The binder covered a broad surface of an ankyrin repeat domain-containing protein from Helicobacter, made up of loops, helices and short strands in which aromatic side chains lay among charged ones. It was a 92-residue minibinder that met this surface with its second, third and fourth helices, a connecting loop and its C-terminal tail. Every structure and every effect on binding described here was computed, not measured.

Target sequence: MKTLEELKAIFRESGGDIKDKFWELIKSNNLEAVKEFLKDYPIPEIFFEKWFNIGWRKVELEPFFPSPFVLAHAGLAYNKDKSFAMIEYFESLGLKADDQHEHWNALSSYIVWGGKNPKVIEYFLGKGATFETYCEYGNTPVHYFAFSQPKALEVALKAGANIEMKSIKTDDELRVGWNNIDSTPLYAAATDERGASCTEILLKYGAEVNAVHCSLRDDGTWFAVRSILDVAYGGKNKKLLKEAGAKTWKQLVKEYNIDTSLELSEQYRIYNELLEKKKKAK

Starting binder: MTIKELLLEIAKANAEDDPERVVELIEELIEKTEDPKSKKRAKLSLKDFLRSVAFGFPDYTKFIIIMNLINHFVANEGVDIEWDEIPKPKAS

In silico complex, binder last:
């Protein structure tokens, strides 16, 4: 049996190969082989190597409890025998489907890595995993999927993810930015020149084309209000959005007769109230 | 390069999917930045960007890190950058 220091040295020298082998072993759905692997490479505080080799630099990361990633890979194993045995094994070791690493949990990780099986998705939802999780910048898995991940995006939407998830202001003022406050998944899709497919999917599912978001300064004062069209990038995105009725903030201010002598926060509040009234009248 | 030119080159390098160059340019930005809060923000962005590359996060995380870095300088240091002049990931 290897000592803890011997295991750490193997992980450091491998550059992550041990983890990649573990992922493939789980996905192979060979439970006995997984159990044998864990005798040689115990999971706890050393499972995720503190160092990552990214080809041109080693990056030191804080170790974390691996539930999201292990259970996601165990979910991918389901397809081989349509059994929850691999997931249940890791749950018996104390891993939980609703544990999070930043905004990742078993559900969102499963989907981003190509998982689409409704039974696995329903299993993780039933265990308390959710799409309503936030990263350090206040964005959610759905924002992440909307940025150039059309298959994951549609799987999540079909699974009941909220198409109008809004990013939040986090408590970390050093991470406040243009898209941290009230941005929607359509915002994320619109800024990706490669991603007209995500814009099409979101429009097909009824996303609000004239949602607005705000940018704050580090001290919390309002810097700007922006529409989806204001941030749109790429000819296909702009064409799709314009055909769907998207307008710039300047155009929306004029259309809704917003008093521009008011503070930006008040203009924003009034606009959103008027937008909601218009949506209800339809 | 000026602070403005560095920020635009950082966005360009990211749009071209050149993370090694992004890191080099953020390191140069850190060296050129005199304001302690802005220097701390650039160091945080570097840490977050390296972490994003190491975890293999999709482009949105990297894009957000860079937009937040640029926004800091636009909103707090008066750097004159307009949204439309910022290079963004290209359609392929």
């Amino acid at each position: 049996m290897k000592t803890l220091e011997e295991l750490k040295a193997i992980f450091r020298e491998s550059g992550g190969d041990i983890k990649d082998k573990f992922w493939e072993l789980i996905k192979s759905n060979n439970l006995e082989a997984v159990k044998e692997f864990l005798k040689d490479y115990p999971i706890p505080e050393i499972f995720f190597e503190k160092w990552f080799n990214i080809g041109w630099r080693k990056v030191e990361l804080e170790p974390f409890f691996p539930s999201p990633f292990v259970l996601a890979h165990a979910g991918l194993a389901y397809n081989k025998d349509k059994s929850f045995a691999m997931i249940e094994y890791f749950e018996s070791l104390g891993l939980k489907a609703d544990d999070q690493h930043e905004h990742w949990n078993a559900l969102s990780s499963y989907i981003v890595w190509g998982g689409k099986n409704p039974k696995v998705i329903e299993y993780f939802l039933g265990k308390g995993a959710t799409f309503e999780t936030y990263c350090e910048y206040g964005n959610t898995p759905v924002h992440y999927f909307a940025f150039s991940q059309p298959k994951a995006l549609e799987v999540a939407l079909k699974a009941g993810a909220n198409i109008e998830m809004k990013s939040i202001k986090t408590d970390d003022e050093l991470r406040v930015g243009w898209n941290n406050i009230d941005s929607t998944p359509l915002y994320a899709a619109a800024t990706d020149e490669r991603g007209a497919s995500c814009t099409e999917i979101l429009l097909k599912y009824g996303a609000e084309v004239n949602a607005v978001h705000c940018s704050l300064r580090d001290d919390g004062t309002w810097f700007a209000v922006r529409s989806i069209l204001d941030v749109a990038y790429g000819g296909k995105n702009k064409k799709l959005l314009k055909e769907a009725g998207a307008k710039t903030w300047k155009q929306l201010v004029k259309e809704y007769n917003i008093d521009t002598s008011l503070e930006l926060s008040e203009q924003y509040r009034i606009y959103n109230e008027l937008l909601e009234k218009k949506k209800k009248a339809k | 390069m000026t602070i403005k030119e560095l920020l635009l080159e950082i966005a360009k390098a990211n749009a071209e999917d050149d993370p090694e160059r992004v890191v080099e340019l953020i390191e140069e930005l850190i060296e050129k930045t005199e304001d302690p809060k802005s220097k701390k923000r650039a160091k945080l962005s570097l840490k977050d960007f390296l972490r994003s590359v190491a975890f293999g996060f999709p482009d949105y995380t990297k894009f957000i890190i860079i937009m937040n870095l640029i926004n800091h300088f636009v909103a707090n240091e008066g750097v004159d950058i307009e949204w439309d002049e910022i290079p963004k990931p290209k359609a392929s």

Each mutant was made from, and compared with, the template, meaning the best design up to that point. The starting binder was the first template.

## Mutant 1: H72Y

His72, on binder helix 4, formed a hydrogen bond with target Asp218. Substituting tyrosine left predicted binding about the same, and the template was kept. Tyr72 preserved the bond and also lay against target Leu174, but binder Lys37 and Arg41 lost their contacts with Asp218, so the changes may have cancelled.

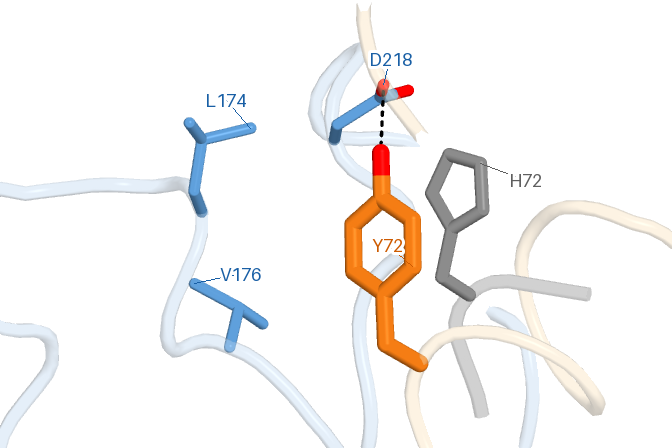
H72Y beside target Leu174 and Asp218, with the old side chain gray, the new one orange and target residues blue. Here and below, any dashes link polar atoms that lie close in one sampled model; the discussion ignores those that don't recur across predictions.

## Mutant 2: E27Q/D48W

Glu27 on binder helix 2 paired with target Arg57, while Asp48 on helix 3 bonded to target Tyr137 and Arg175. The double substitution was disfavored by the calculation and dropped. The mutant could not be placed reliably on the target, so there were no contacts to explain the result or single out either substitution.

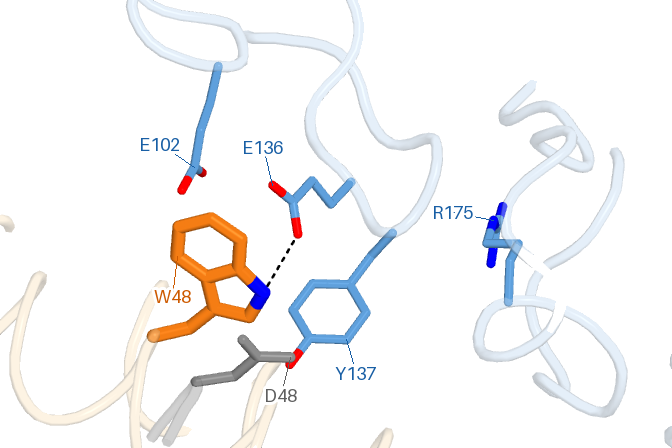
D48W near target Glu136, Tyr137 and Arg175.

## Mutant 3: D48L/N71H

Besides its bonds to target Tyr137 and Arg175, binder Asp48 sat near the like charge of target Glu136. Asn71, on binder helix 4, rested on target Gly177 and Trp178. The calculation showed no clear preference, and the template stood. Leu48 still leaned on Tyr137, and His71 only grazed target Asn179. Relief of the repulsion at position 48 may have offset the lost salt bridge.

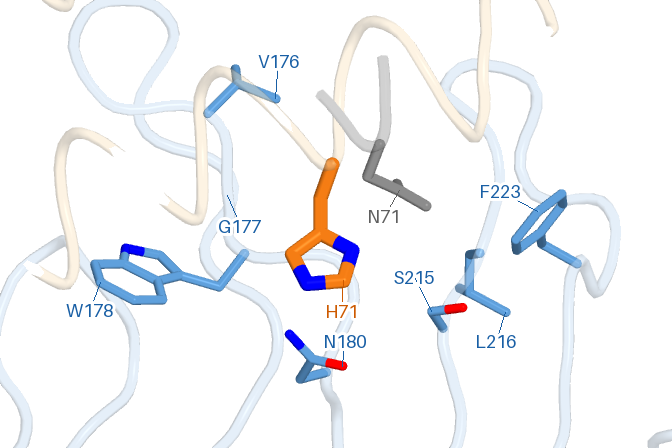
N71H beside target Gly177, Trp178 and Phe223.

## Mutant 4: N71E

Binder Asn71, lying against target Gly177 and Trp178, was replaced by glutamate alone. The result was a large predicted gain, and this mutant became the template. Glu71 made a salt bridge with target Arg226 and a hydrogen bond with Ser215, while fitting against Asn179 and Phe223. Glutamate is longer than asparagine and negatively charged, which probably let it engage polar partners that neither asparagine nor histidine had used.

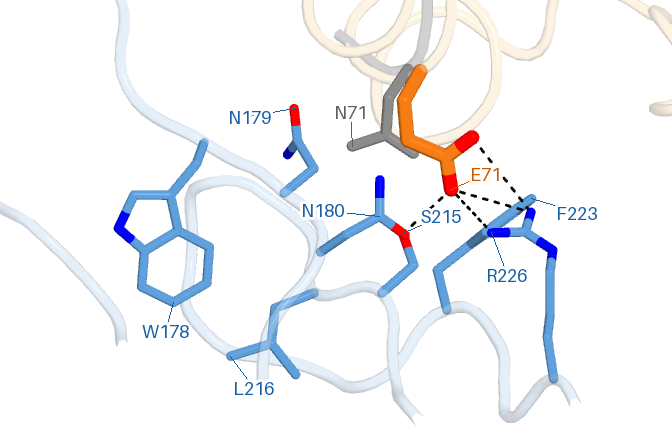
N71E among target Asn179, Ser215, Phe223 and Arg226.

## Mutant 5: P58L/I65W

Pro58, in the binder loop before helix 4, touched target His103, Trp104 and Tyr144, and Ile65 on that helix touched target Tyr137. A predicted loss followed, and neither substitution was kept. Leu58 met target Trp113 and bonded to Tyr144 through its backbone, while Trp65 added target Trp178. Binder Phe63 and Trp83 came away from target Thr191, however, suggesting that the extra bulk disturbed the fit elsewhere.

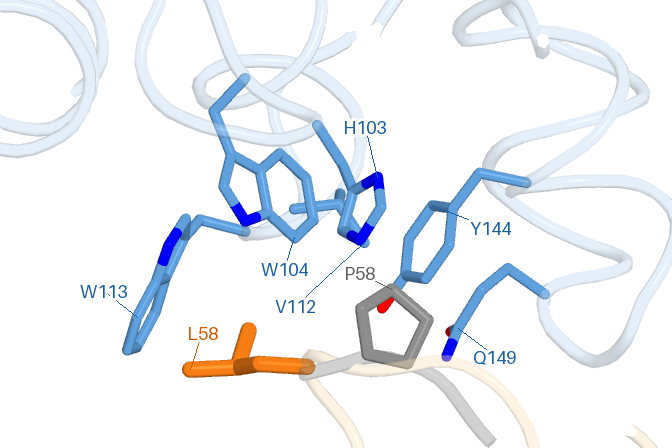
P58L near target Trp104, Trp113 and Tyr144.

## Mutant 6: E27M/A91S

Binder Glu27 held its salt bridge to target Arg57, and Ala91 in the tail brushed target Glu193 and Arg194. The calculation disfavored the pair, leaving the template in place. Met27 found no lasting partner, whereas Ser91 settled against Arg194. Removing the acid was a plausible cause, although its effect was not isolated.

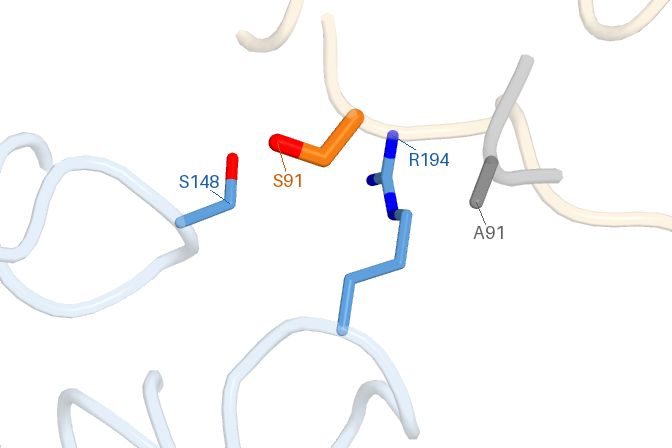
A91S near target Ser148 and Arg194, with the old binder laid onto the new pose.

## Mutant 7: K88R/P89A

In the binder's tail, Lys88 lay on target Tyr233 and Pro89 on target Arg194. Together the substitutions were strongly favored by the calculation, and both entered the template. The old contacts survived, and Arg88 added hydrogen bonds to target Thr191 and the backbone of Val231, while the Ala89 backbone bonded to target Asp192. Arginine offers more hydrogen-bond donors than lysine, and replacing proline frees a backbone NH, so either or both could have anchored the tail.

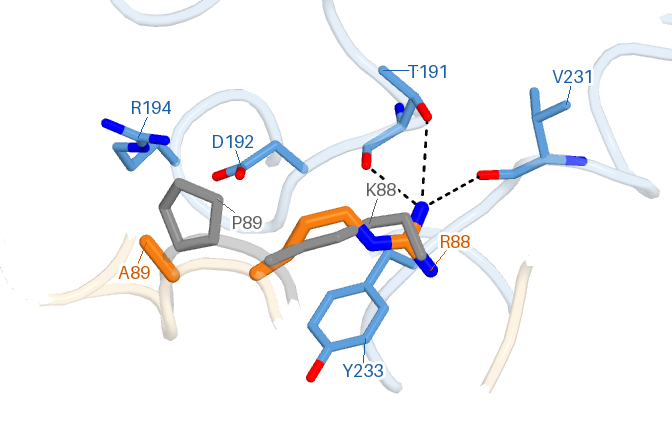
K88R/P89A beside target Thr191, Asp192, Arg194, Val231 and Tyr233.

## Mutant 8: L50Q/P58S

Leu50 on binder helix 3 contacted target Trp56 and Val59, and binder Pro58 contacted target Trp104 and Tyr144. This mutant showed a predicted gain and became the template. Gln50 only skimmed target Arg57, but Ser58 hydrogen-bonded to the backbone of target Val112 through both its side chain and its own backbone. Binder Tyr60 also gained a bond to target Asn139. Serine, which can donate bonds that proline cannot, seemed the likelier contributor, but it was not tested alone.

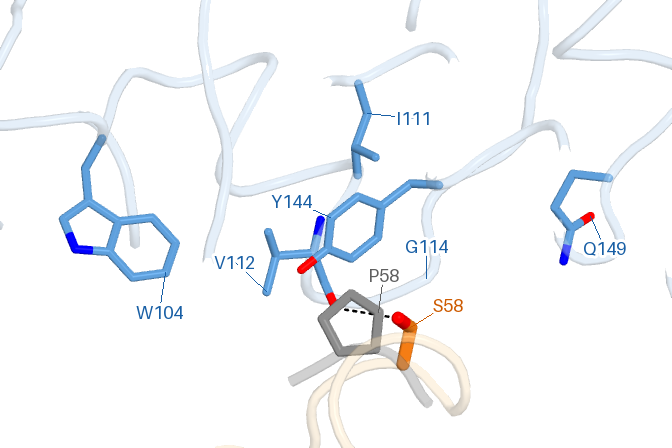
P58S near target Trp104, Val112 and Tyr144.

## Mutant 9: Y60Q/H72R

Tyr60 on binder helix 4 sat in a pocket of target His143, Tyr144, Phe147 and Ala188 and bonded to Asn139, while binder His72 bonded to target Asp218. The pair brought a predicted loss and was set aside. Arg72 formed a salt bridge with Asp218 and reached target Val176 and Trp178. Gln60 bonded to the His143 backbone but gave up Asn139 and Ala188, so poorer filling of the pocket probably outweighed the arginine's new contacts.

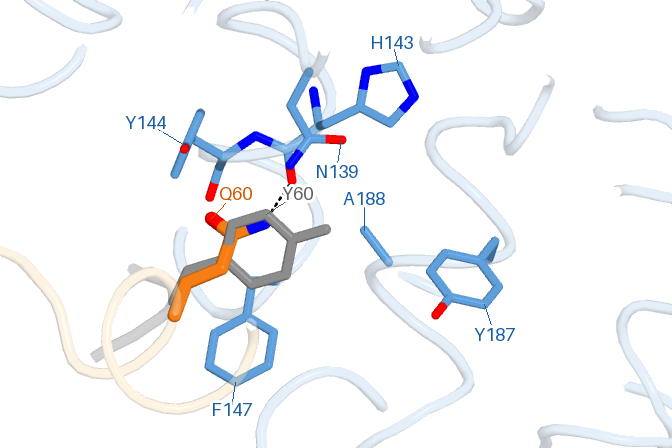
Y60Q among target Asn139, His143, Tyr144 and Phe147.

## Mutant 10: Q50R/I86V

Binder Gln50 had only a glancing contact with target Arg57, as did the tail's Ile86 with target Tyr233. Predicted binding hardly moved, and neither substitution was adopted. Arg50 had no consistent partner and Val86 remained marginal, as suited positions at the edge of the interface. Binder Glu27 also lost its salt bridge to Arg57, without evident cost.

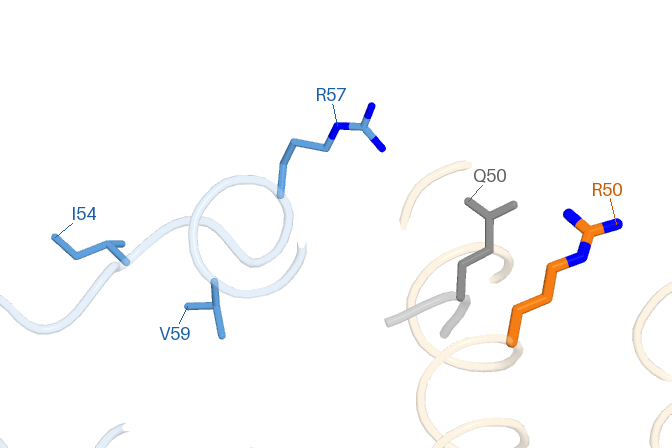
Q50R near target Ile54, Arg57 and Val59.

## Mutant 11: V23M

Val23 on binder helix 2 rested against target Trp56. Methionine was neither favored nor disfavored by the calculation, so valine stayed. Met23 made no stable contact with the target, which suggested that this small hydrophobic contact contributed little.

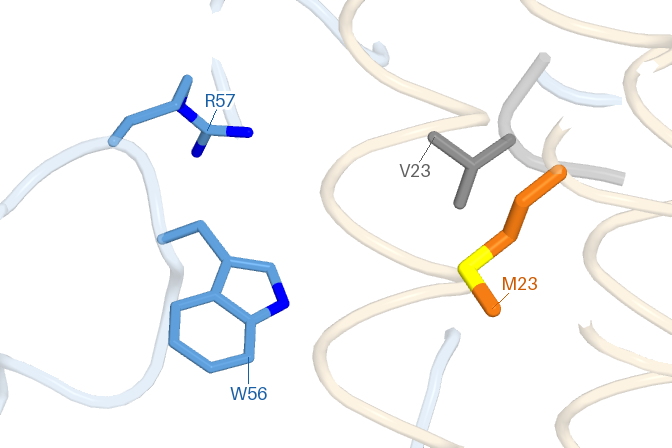
V23M beside target Trp56 and Arg57.

## Mutant 12: E27D

This substitution shortened binder Glu27, the partner of target Arg57, by one carbon. It made no appreciable difference to predicted binding and was not carried forward. Asp27 kept the salt bridge, presumably because the flexible arginine could meet an acid of either length.

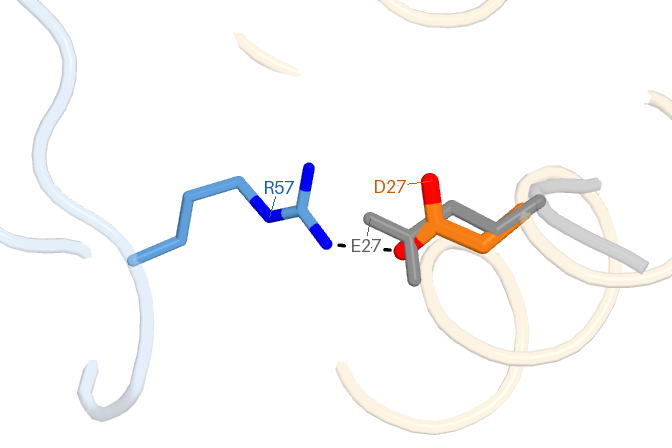
E27D opposite target Arg57.

## Mutant 13: E20V/Y60A

Glu20 on binder helix 2 lay against target Trp56, and binder Tyr60 occupied the pocket beside target Asn139. The calculation disfavored this mutant, and the template was retained. Val20 touched target Ile54 instead, while Ala60 reached only Tyr144 and Phe147, losing Asn139, His143 and Ala188. A methyl group probably left much of the pocket empty, although E20V may have shared in the effect.

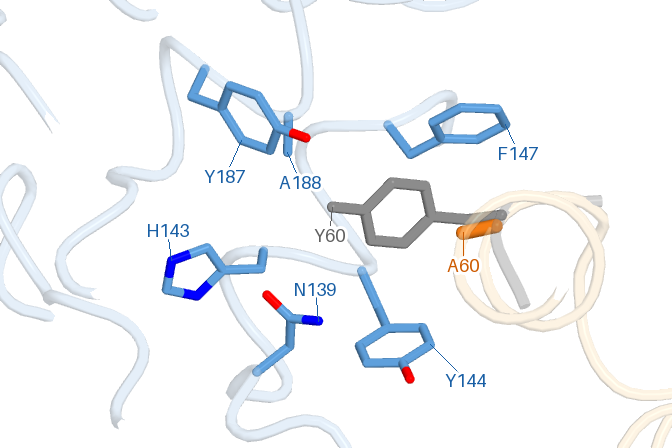
Y60A among target Asn139, Tyr144, Phe147 and Ala188.

## Mutant 14: R41E/R88L

Arg41 on binder helix 3 paired with target Asp218, and binder Arg88 bonded to the backbone of target Thr191 while lying on Asp192 and Tyr233. Replacing both gave a predicted loss, so the arginines stayed. Glu41 scarcely reached target Val176, and Leu88 held on to Tyr233, adding a backbone bond, but lost Thr191 and Asp192. Each substitution removed a positive charge beside a target aspartate, and either could have been responsible.

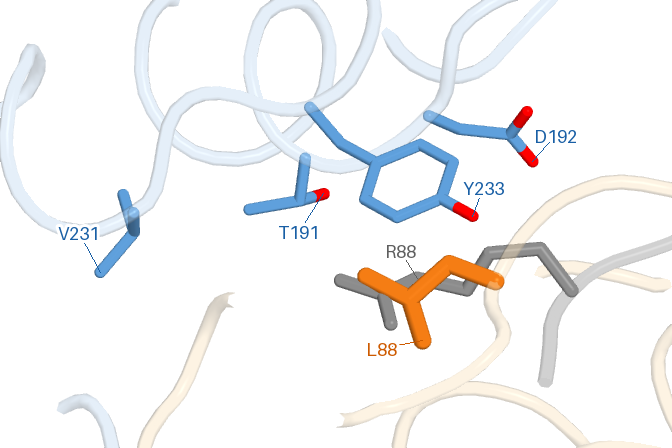
R88L near target Thr191, Asp192 and Tyr233.

## Mutant 15: D48F/F55Y

On binder helix 3, Asp48 bonded to target Tyr137 and Arg175, and Phe55 lay on target Trp113 and bonded to it through the backbone. The mutant came out level in the calculation and was not adopted. Phe48 exchanged its polar partners for target Leu174, while Tyr55 kept Trp113 and added target Phe52 and Leu61. Extra hydrophobic contact may have balanced the missing bonds.

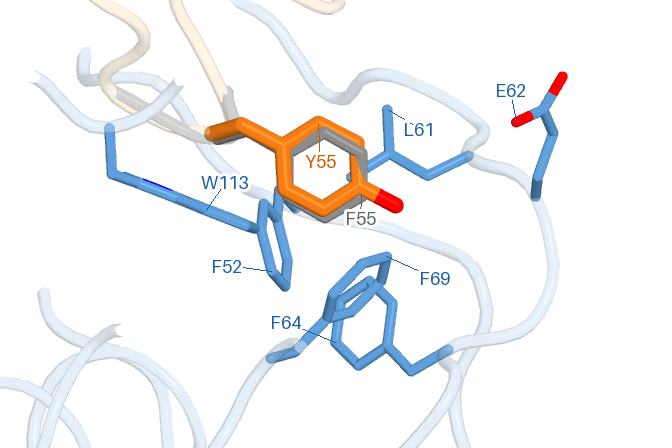
F55Y beside target Phe52, Leu61 and Trp113.

## Mutant 16: V53K/Y60W

Val53 on binder helix 3 had no persistent contact with the target, whereas binder Tyr60 filled its pocket and bonded to target Asn139. The substitutions were disfavored by the calculation and discarded. Lys53 likewise found no partner. Trp60 stayed in the pocket and reached target Tyr187, but lost the Asn139 hydrogen bond and the contact with His143. A larger ring apparently could not replace tyrosine's shape and hydroxyl, though an effect of the lysine was not excluded.

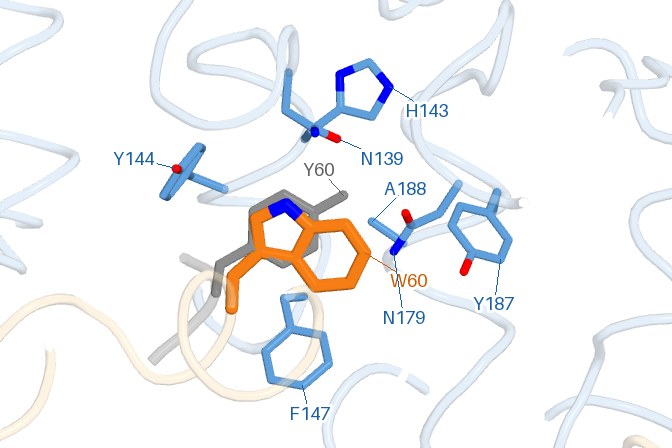
Y60W among target Asn139, His143, Phe147 and Tyr187.

## What the target favored

The best design overall was mutant 8, which carried L50Q/P58S/N71E/K88R/P89A and showed a large predicted gain over the starting binder.

Final binder: MTIKELLLEIAKANAEDDPERVVELIEELIEKTEDPKSKKRAKLSLKDFQRSVAFGFSDYTKFIIIMNLIEHFVANEGVDIEWDEIPRAKAS

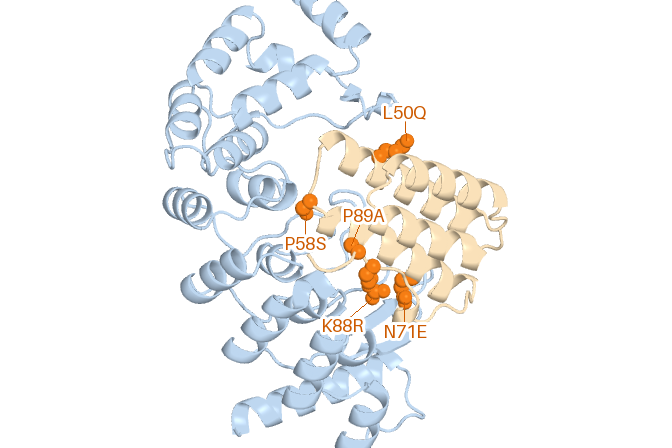
The final complex, with the target pale blue, the binder pale orange and the side chains that differ from the start as orange spheres.

The predictions most clearly favored glutamate at binder position 71, where it reached target Ser215 and Arg226. They also favored keeping tyrosine at 60, in the pocket beside target Asn139: mutants with alanine, glutamine or tryptophan there all fell behind, though each carried a second substitution. In the loop and tail they preferred hydrogen-bond donors near the target's backbone, with serine at 58 facing target Val112, and arginine at 88 and alanine at 89 facing target Thr191 and Asp192. These preferences also rested on paired substitutions.

Binder positions 23, 50 and 86 appeared tolerant, and position 48 accepted leucine or phenylalanine in the pairs tested. Either acid served at 27, where mutants with neutral residues fared worse, although the salt bridge itself seemed dispensable. The calculations argued against replacing Tyr60, removing the arginines at 41 and 88 together, enlarging 58 and 65 together, or combining tryptophan at 48 with glutamine at 27. Overall, they favored well-placed polar bonds around a retained aromatic anchor over added hydrophobic bulk.